# Editing a minibinder against a STAS/SEC14 domain-containing protein

The target was a STAS/SEC14 domain-containing protein from *Sandaracinus amylolyticus*.

Target sequence: MKLPRRISRYDAENDLLFVDATGIKASTIEMVDAIFDELDALAEKYPGRYAMICWKDVEIGSPAVAAHYGARAAKWNARLAGAVRYAANDPVLRSYIRTEALKHQKSGMRSNLFETYEEALQAVREMRDARKRA

Starting binder sequence: NKKFFKFMSKEELKEFIEELEELLREIERSEDNPESLKIDKDRFVKILKKIFKYSPESKSFFDLIVKAIRYINDKEILEDVAKDWLEALEKAQ

This is the structural model for those sequences.
């Protein structure tokens, strides 16, 4: 199965992986695999980057799909320096995202979920600045 | 949101909103240590299980949410998650 559009790119200006999941209705295991096959390929090409993920209007279709999503996301996030997420407008989904993100955070960062692109990008800059001071 | 609260009356929604508000006050008063956090997480899970009785067909999703809450190791994150559910109930009113 293939996604209806490409959802990810390398953002050279900001040196990060950008994922625009806007409007994705992840209703099947096969769709989740298609999502992460694309994301894994990009992370293989550009290892060790931060990722920014837009969650606007995303839905997860069933508990089995959500569990599969979580398993694939864990493996994908392990390839990254870190990830920030934004625009999750469903509060139930947002609560799930907050707790899934904890599995991949190494720092004392309180939250990696933001309302806007600009807030998420600023968080990446702050994480990079903190690493530079080391 | 709407699919979890579809069969709740306005009075039931109000009661769960009040339970979550009280939980949030208790979390604020709690010491920031693993024992207090576990007590607060267990109380949150009990509230969610009562809410989820109104959507028994979603039991597997409830179990996933409950499991995710148990991974919380930070008092402020627990507060944020509880606030998300409070917002969901308030939007359903």
């Amino acid at each position: 199965m293939k996604l209806p559009r490409r959802i990810s790119r390398y953002d050279a200006e900001n040196d990060l992986l950008f994922v625009d999941a806007t409007g994705i209705k992840a209703s099947t295991i096969e769709m989740v695999d298609a999502i992460f096959d694309e994301l894994d390929a990009l992370a293989e090409k550009y290892p060790g980057r931060y990722a920014m993920i837009c969650w606007k209007d995303v839905e997860i279709g069933s508990p089995a799909v959500a569990a599969h999503y979580g398993a694939r996301a864990a493996k994908w996030n392990a390839r990254l320096a870190g990830a920030v997420r934004y625009a999750a407008n469903d509060p139930v989904l947002r609560s799930y995202i907050r707790t899934e993100a904890l599995k991949h955070q190494k720092s004392g960062m309180r939250s990696n979920l933001f309302e806007t692109y600009e807030e998420a990008l600023q968080a990446v800059r702050e994480m990079r600045d903190a690493r530079k001071r080391a | 949101n709407k699919k979890f609260f579809k069969f709740m009356s306005k009075e039931e929604l109000k009661e769960f909103i009040e339970e979550l508000e009280e939980l949030l006050r208790e979390i604020e008063r709690s010491e920031d240590n693993p024992e207090s956090l576990k007590i607060d997480k267990d109380r949150f899970v009990k509230i969610l299980k009562k809410i989820f009785k109104y959507s028994p067909e979603s039991k597997s999703f409830f179990d996933l949410i409950v499991k995710a809450i148990r991974y919380i190791n930070d008092k402020e994150i627990l507060e944020d998650v509880a606030k998300d559910w409070l917002e969901a109930l308030e939007k359903a009113q």

Every structure and binding effect described here was predicted by computation, not measured.

## Design 1: Asp84His

Asp84His, in binder helix 4, was predicted to be deleterious. Asp84 had formed salt bridges with target Arg94 and Arg98 and a hydrogen bond to the backbone of target Ser95. With histidine, the binder could not be placed reliably. Histidine lacks aspartate's negative charge, so it was probably a poor partner for the arginines. The starting binder remained the working design.

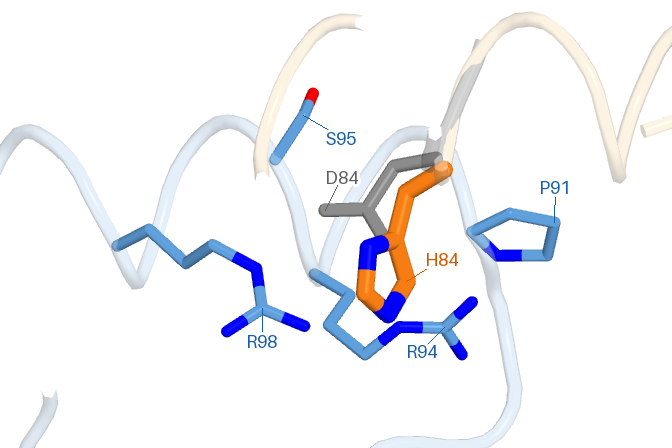
Asp84His laid onto the earlier pose, with the old side chain gray, the new one orange, and target Pro91, Arg94, Ser95 and Arg98 blue. Dashes in these pictures mark polar contacts in a single prediction; some don't hold up in repeat predictions, and the text doesn't count them.

## Design 2: Asp80Glu

With Asp80Glu, also in helix 4, the binder was predicted to bind much more tightly. Aspartate had paired with target Arg98 and Arg110, whereas the longer glutamate paired only with Arg98. Elsewhere, binder Phe61 traded target Pro63 for Gly61 and Ser62, and binder Trp85 gained target Pro91, while binder Ile65 and Asp84 lost some contact. The extra reach may have let the binder settle differently, but the contacts did not explain so large a gain. This became the working design.

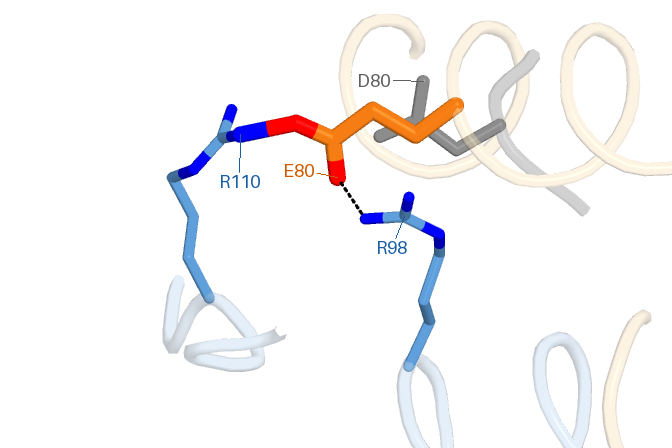
Asp80Glu with target Arg98 and Arg110.

## Design 3: Trp85Tyr

The helix 4 edit Trp85Tyr was predicted to be strongly deleterious. Tryptophan had rested against target Pro91 and Val92 and hydrogen-bonded to Ser95. Tyrosine only packed against Ser95, and the binder shifted on the target. Tryptophan's indole ring offers both a broad nonpolar face and an NH donor, a combination that tyrosine apparently could not reproduce here. Trp85 stayed.

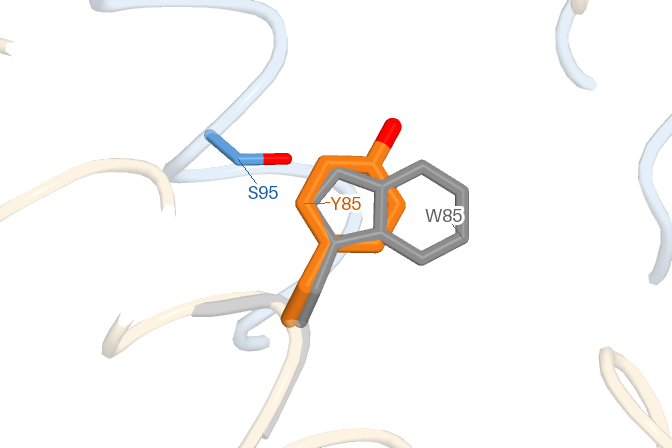
Trp85Tyr beside target Ser95, with the old binder laid onto the new pose.

## Design 4: Phe61Ser, Tyr71Met and Glu80Trp

Phe61Ser and Tyr71Met in helix 3, combined with Glu80Trp, gave a binder predicted to bind far more weakly. Phe61 had covered target Ile60, Gly61, Ser62 and Val92, of which the small serine reached only Val92. Tyr71 had lain against target Leu102 and Lys103, while methionine merely grazed Lys103. Trp80 contacted target Arg98, Arg110 and Ser111 but could form no salt bridge. Lost packing and lost charge were both plausible causes, and none of the edits was kept.

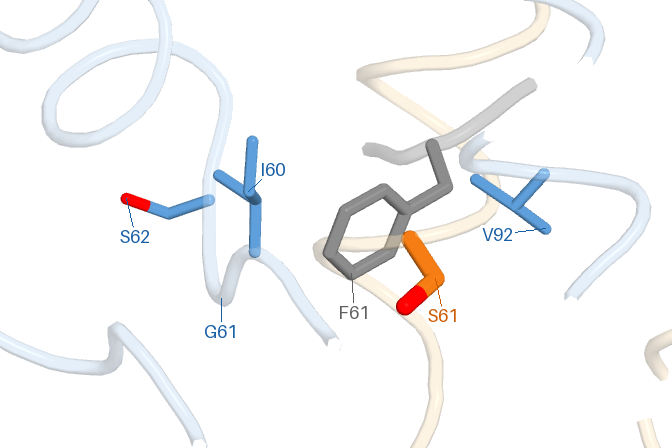
Phe61Ser with target Ile60, Gly61, Ser62 and Val92.

## Design 5: Ala68Asn, Ile72Tyr and Asn73Leu

Together, Ala68Asn, Ile72Tyr and Asn73Leu were predicted to be highly deleterious. Ala68 in helix 3 and Ile72 in the following loop had both contacted target Thr99, while Asn73 only brushed target Leu102 and Ser107. The variant had no dependable pose. A polar amide or a bulky ring may have fitted poorly beside Thr99, but no single edit could be blamed. The working design was unchanged.

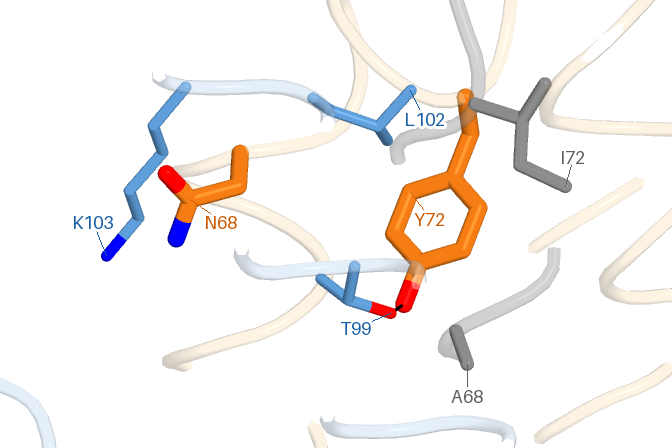
Ile72Tyr and Ala68Asn near target Thr99, Leu102 and Lys103.

## Design 6: Phe61Gln, Lys67Trp and Ile77Val

The combination of Phe61Gln, Lys67Trp and Ile77Val was predicted to be beneficial. Gln61 covered less surface than phenylalanine but kept target Val92 and added a hydrogen bond to the backbone of target Ile60. Farther along helix 3, Lys67 had made no lasting contact, whereas tryptophan spread across target Pro63, Ala66, Ala67, Tyr96 and Glu100. In helix 4, the shorter Val77 gave up isoleucine's contact with target Leu102.

Binder Leu64 also gained target Ile60 and Val92. The new hydrogen bond and the large ring on a mostly nonpolar patch could each have helped, though neither was tested alone. All three edits entered the working design.

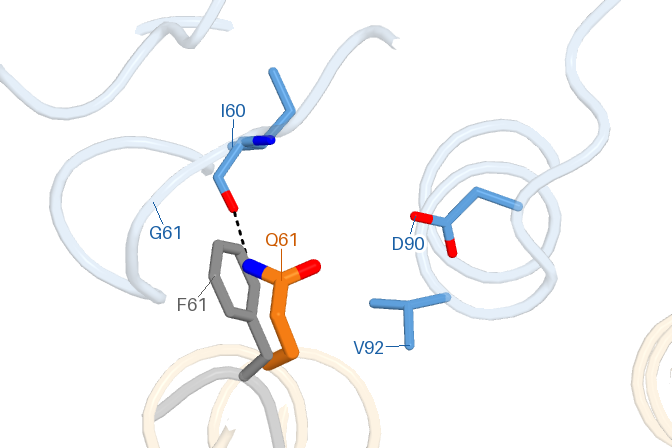
Phe61Gln with target Ile60, Gly61, Asp90 and Val92, with the old binder laid onto the new pose.

## Design 7: Gln61Tyr, Ile65Leu and Asp84Trp

Carrying Gln61Tyr, Ile65Leu and Asp84Trp, the binder was predicted to bind much more weakly. No trustworthy pose emerged. The edits replaced the glutamine that bonded to target Ile60, reshaped a helix 3 side chain lying against target Val92 and Ser95, and removed the acid bridging target Arg94 and Arg98. Design 1 suggested that losing Asp84 could be costly by itself, although the other edits may have contributed. All were discarded.

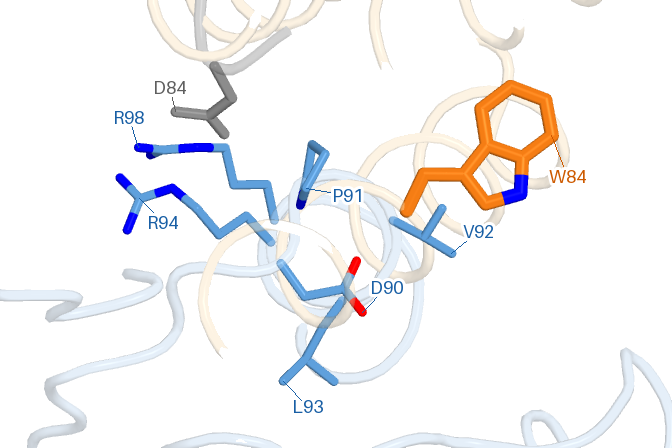
Asp84Trp laid onto the earlier pose, near target Pro91, Arg94 and Arg98.

## Design 8: Ser60Lys, Glu80Asp and Val81Ile

The net effect of Ser60Lys, Glu80Asp and Val81Ile was predicted to be neutral. In helix 3, Lys60 lost serine's hydrogen bond to the backbone of target Gly61. Asp80 kept the salt bridge to target Arg98 and added one to Arg110, while Ile81 lay against target Ser95 and Arg98 just as valine had. Glutamate's earlier advantage may have depended on its surroundings, or the edits may have offset one another. The working design stayed as it was.

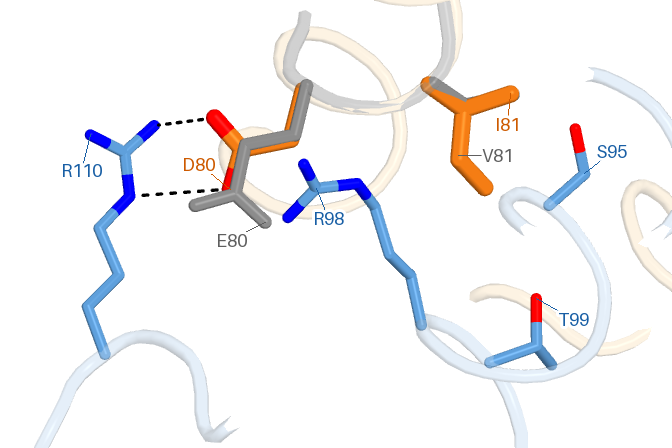
Glu80Asp and Val81Ile with target Ser95, Arg98, Thr99 and Arg110.

## Design 9: Trp85Tyr

Made in the current working design, Trp85Tyr was predicted to be severely deleterious. This time tyrosine preserved the contacts with target Pro91 and Val92, but the hydrogen bond to Ser95 was again missing. Tyrosine's hydroxyl can donate a hydrogen bond, yet it sits in a different place from the indole NH. The two tyrosine designs suggested that this bond, or the exact fit of the larger ring, mattered. Trp85 was retained.

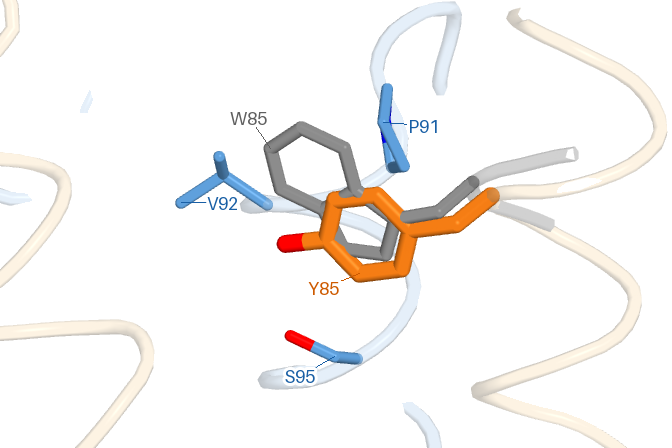
Trp85Tyr with target Pro91, Val92 and Ser95.

## Design 10: Glu80Met, Val81Ala and Trp85Phe

A binder with Glu80Met, Val81Ala and Trp85Phe, all in helix 4, was predicted to bind more weakly. Methionine still lay along target Arg98 but lost the salt bridge. Alanine scarcely reached target Ser95 and Arg98, where valine had packed. Phenylalanine kept target Pro91 and Val92 but had no donor for Ser95. Each edit gave something up, so the cost could not be divided among them, and none was carried forward.

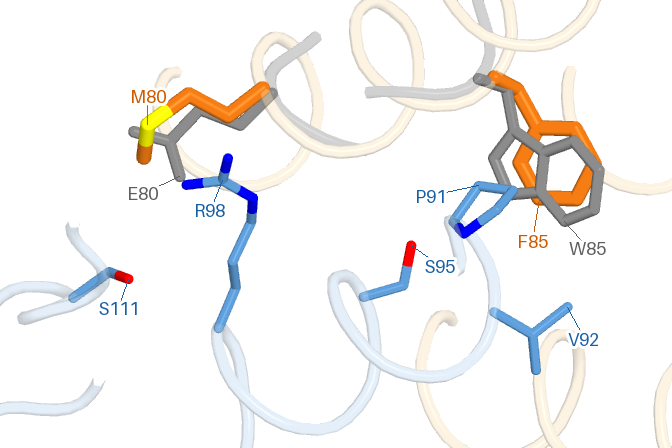
Trp85Phe and Glu80Met with target Pro91, Val92, Ser95, Arg98 and Ser111.

## Design 11: Ala68Gly

Ala68Gly was predicted to be essentially neutral. Alanine's methyl group had contacted target Thr99, which glycine hardly touched. Elsewhere, binder Leu64 exchanged target Val92 for Tyr96, and binder Phe4 and Trp67 each lost some packing. The methyl group apparently contributed little to the interface. The working design kept Ala68.

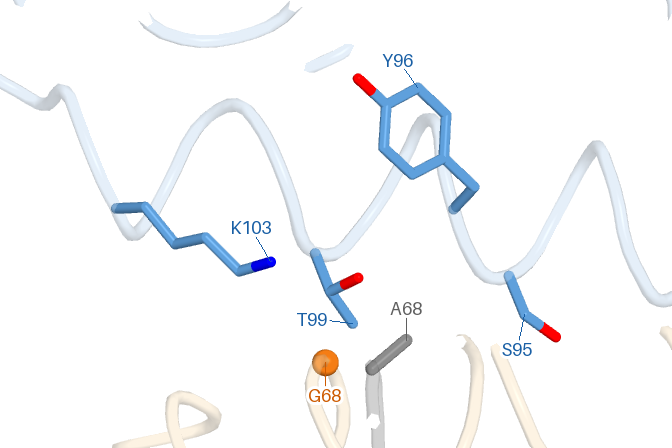
Ala68Gly near target Ser95, Tyr96, Thr99 and Lys103.

## Design 12: Asn1Tyr, Tyr71Trp and Trp85Ile

Asn1Tyr, Tyr71Trp and Trp85Ile were jointly predicted to be very deleterious. Asn1, at the binder's N-terminus, had no stable contact, and Tyr71 had rested on target Lys103. The variant could not be positioned with confidence. Isoleucine offers neither a ring to cover target Pro91 and Val92 nor a donor for Ser95, so the earlier designs made Trp85Ile a likely, though unproven, cause. The edits were dropped.

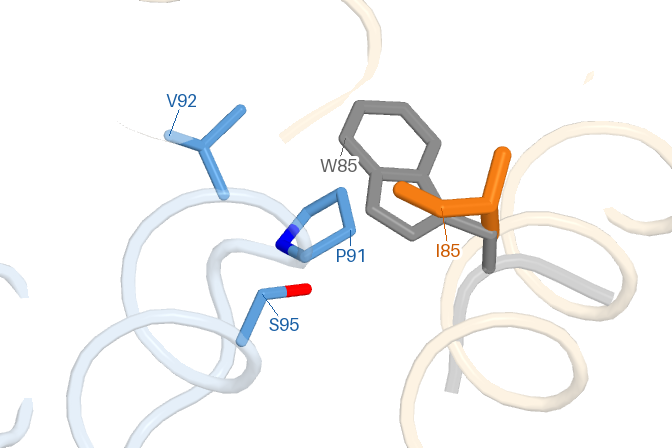
Trp85Ile with target Pro91, Val92 and Ser95.

## Design 13: Ile72Gln

The loop edit Ile72Gln left the binder predicted to bind more weakly. Glutamine contacted target Thr99 as isoleucine had, but binder Phe4 lost target Pro91 and binder Leu64 lost target Val92. A branched nonpolar side chain may have suited this spot better. However, the same distant losses had accompanied the neutral Ala68Gly, so the contacts gave no clear explanation. Ile72 stayed.

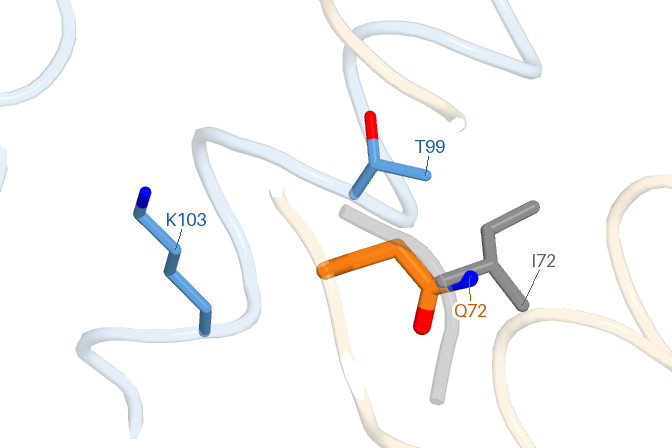
Ile72Gln with target Thr99 and Lys103.

## Design 14: Phe4Ile, Gln61Phe and Val81Leu

Combining Phe4Ile, Gln61Phe and Val81Leu was predicted to be strongly deleterious. Phe4, in the N-terminal loop, had covered target Pro91 and Val92, but isoleucine only skimmed Val92. Phe61 kept target Val92 and lost the hydrogen bond to Ile60. Leu81 retained valine's partners, target Ser95 and Arg98. Binder Leu64 and Trp67 also lost packing, which suggested that helix 3 sat less snugly. The working design was unchanged.

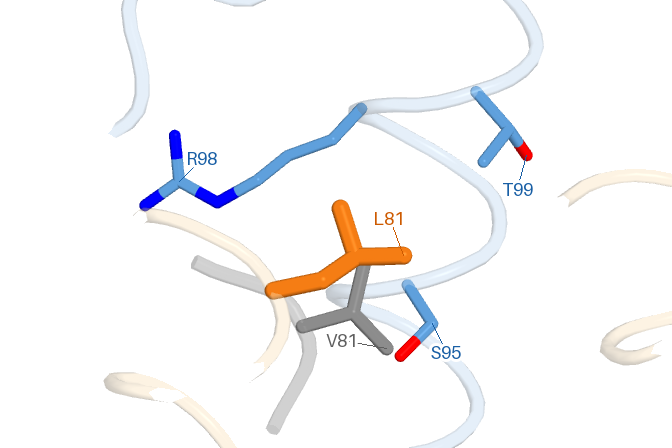
Val81Leu with target Ser95, Arg98 and Thr99.

## Design 15: Ala68Ile

With Ala68Ile alone, the binder was predicted to bind more tightly. Where alanine had touched target Thr99, isoleucine packed against Ser95 and Tyr96. Binder Leu64 gained target Pro63, binder Trp67 gave up Tyr96, and binder Gln61 traded target Val92 for Glu59. The larger nonpolar side chain probably filled space that neither alanine nor glycine could reach. This became the working design.

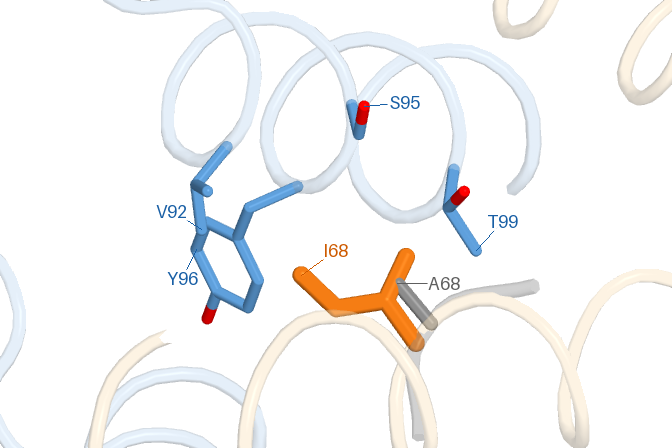
Ala68Ile with target Val92, Ser95, Tyr96 and Thr99.

## Design 16: Leu64Lys, Glu80Asp and Asp84Leu

The variant with Leu64Lys, Glu80Asp and Asp84Leu was predicted to bind far more weakly. Lys64 hydrogen-bonded to the backbone of target Ile60 but lost leucine's packing on Ile60, Pro63 and Val92. Asp80 and Leu84 still touched target Arg98, and Leu84 also Arg94, but neither formed a salt bridge. Binder Lys3 lost its salt bridges to target Glu59 and Asp90. The few contacts gained elsewhere apparently could not offset these losses, and the edits were not kept.

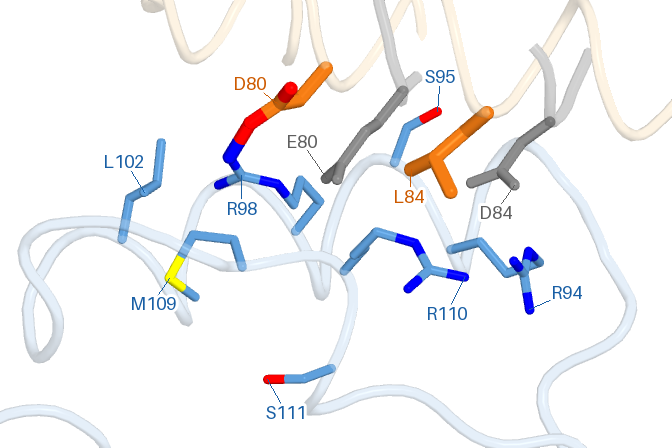
Asp84Leu and Glu80Asp near target Arg94, Ser95, Arg98 and Arg110.

## The final design

Design 15 was the best overall, carrying Phe61Gln, Lys67Trp, Ala68Ile, Ile77Val and Asp80Glu. It was predicted to bind much more tightly than the starting binder, and its interface was modelled with confidence.

Final binder sequence: NKKFFKFMSKEELKEFIEELEELLREIERSEDNPESLKIDKDRFVKILKKIFKYSPESKSQFDLIVWIIRYINDKEVLEEVAKDWLEALEKAQ

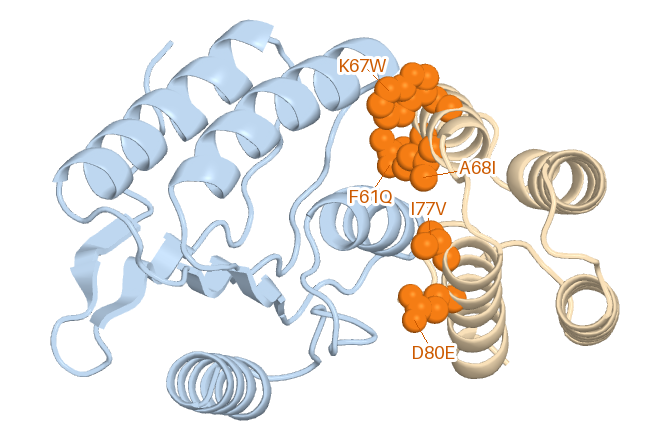
The final complex, with the target pale blue, the binder pale orange, and the side chains that differ from the start as orange spheres.

## What this target wants from a binder

The predictions favored acids on binder helix 4 facing the target's arginines: Asp84 for Arg94 and Arg98, and an acid at position 80 for Arg98. Glutamate outperformed aspartate at 80 in the only isolated comparison. They also favored binder Trp85, which covered target Pro91 and Val92 while hydrogen-bonding to Ser95. Every design that replaced Asp84 or Trp85 was predicted to bind more weakly.

On helix 3, the predictions favored nonpolar bulk, most directly binder Ile68 against target Ser95 and Tyr96. Binder Trp67 over target Pro63, Ala66 and Ala67, and binder Gln61 bonded to the backbone of target Ile60, were supported only as part of a combination. Binder Phe4, Leu64 and Val81 supplied further packing, though none was edited alone.

The predictions argued against removing the charge at binder positions 80 or 84, putting a smaller side chain at 85, or replacing Ile72 with glutamine. More tentatively, they disfavored shrinking binder Phe4 or placing a charge at binder position 64.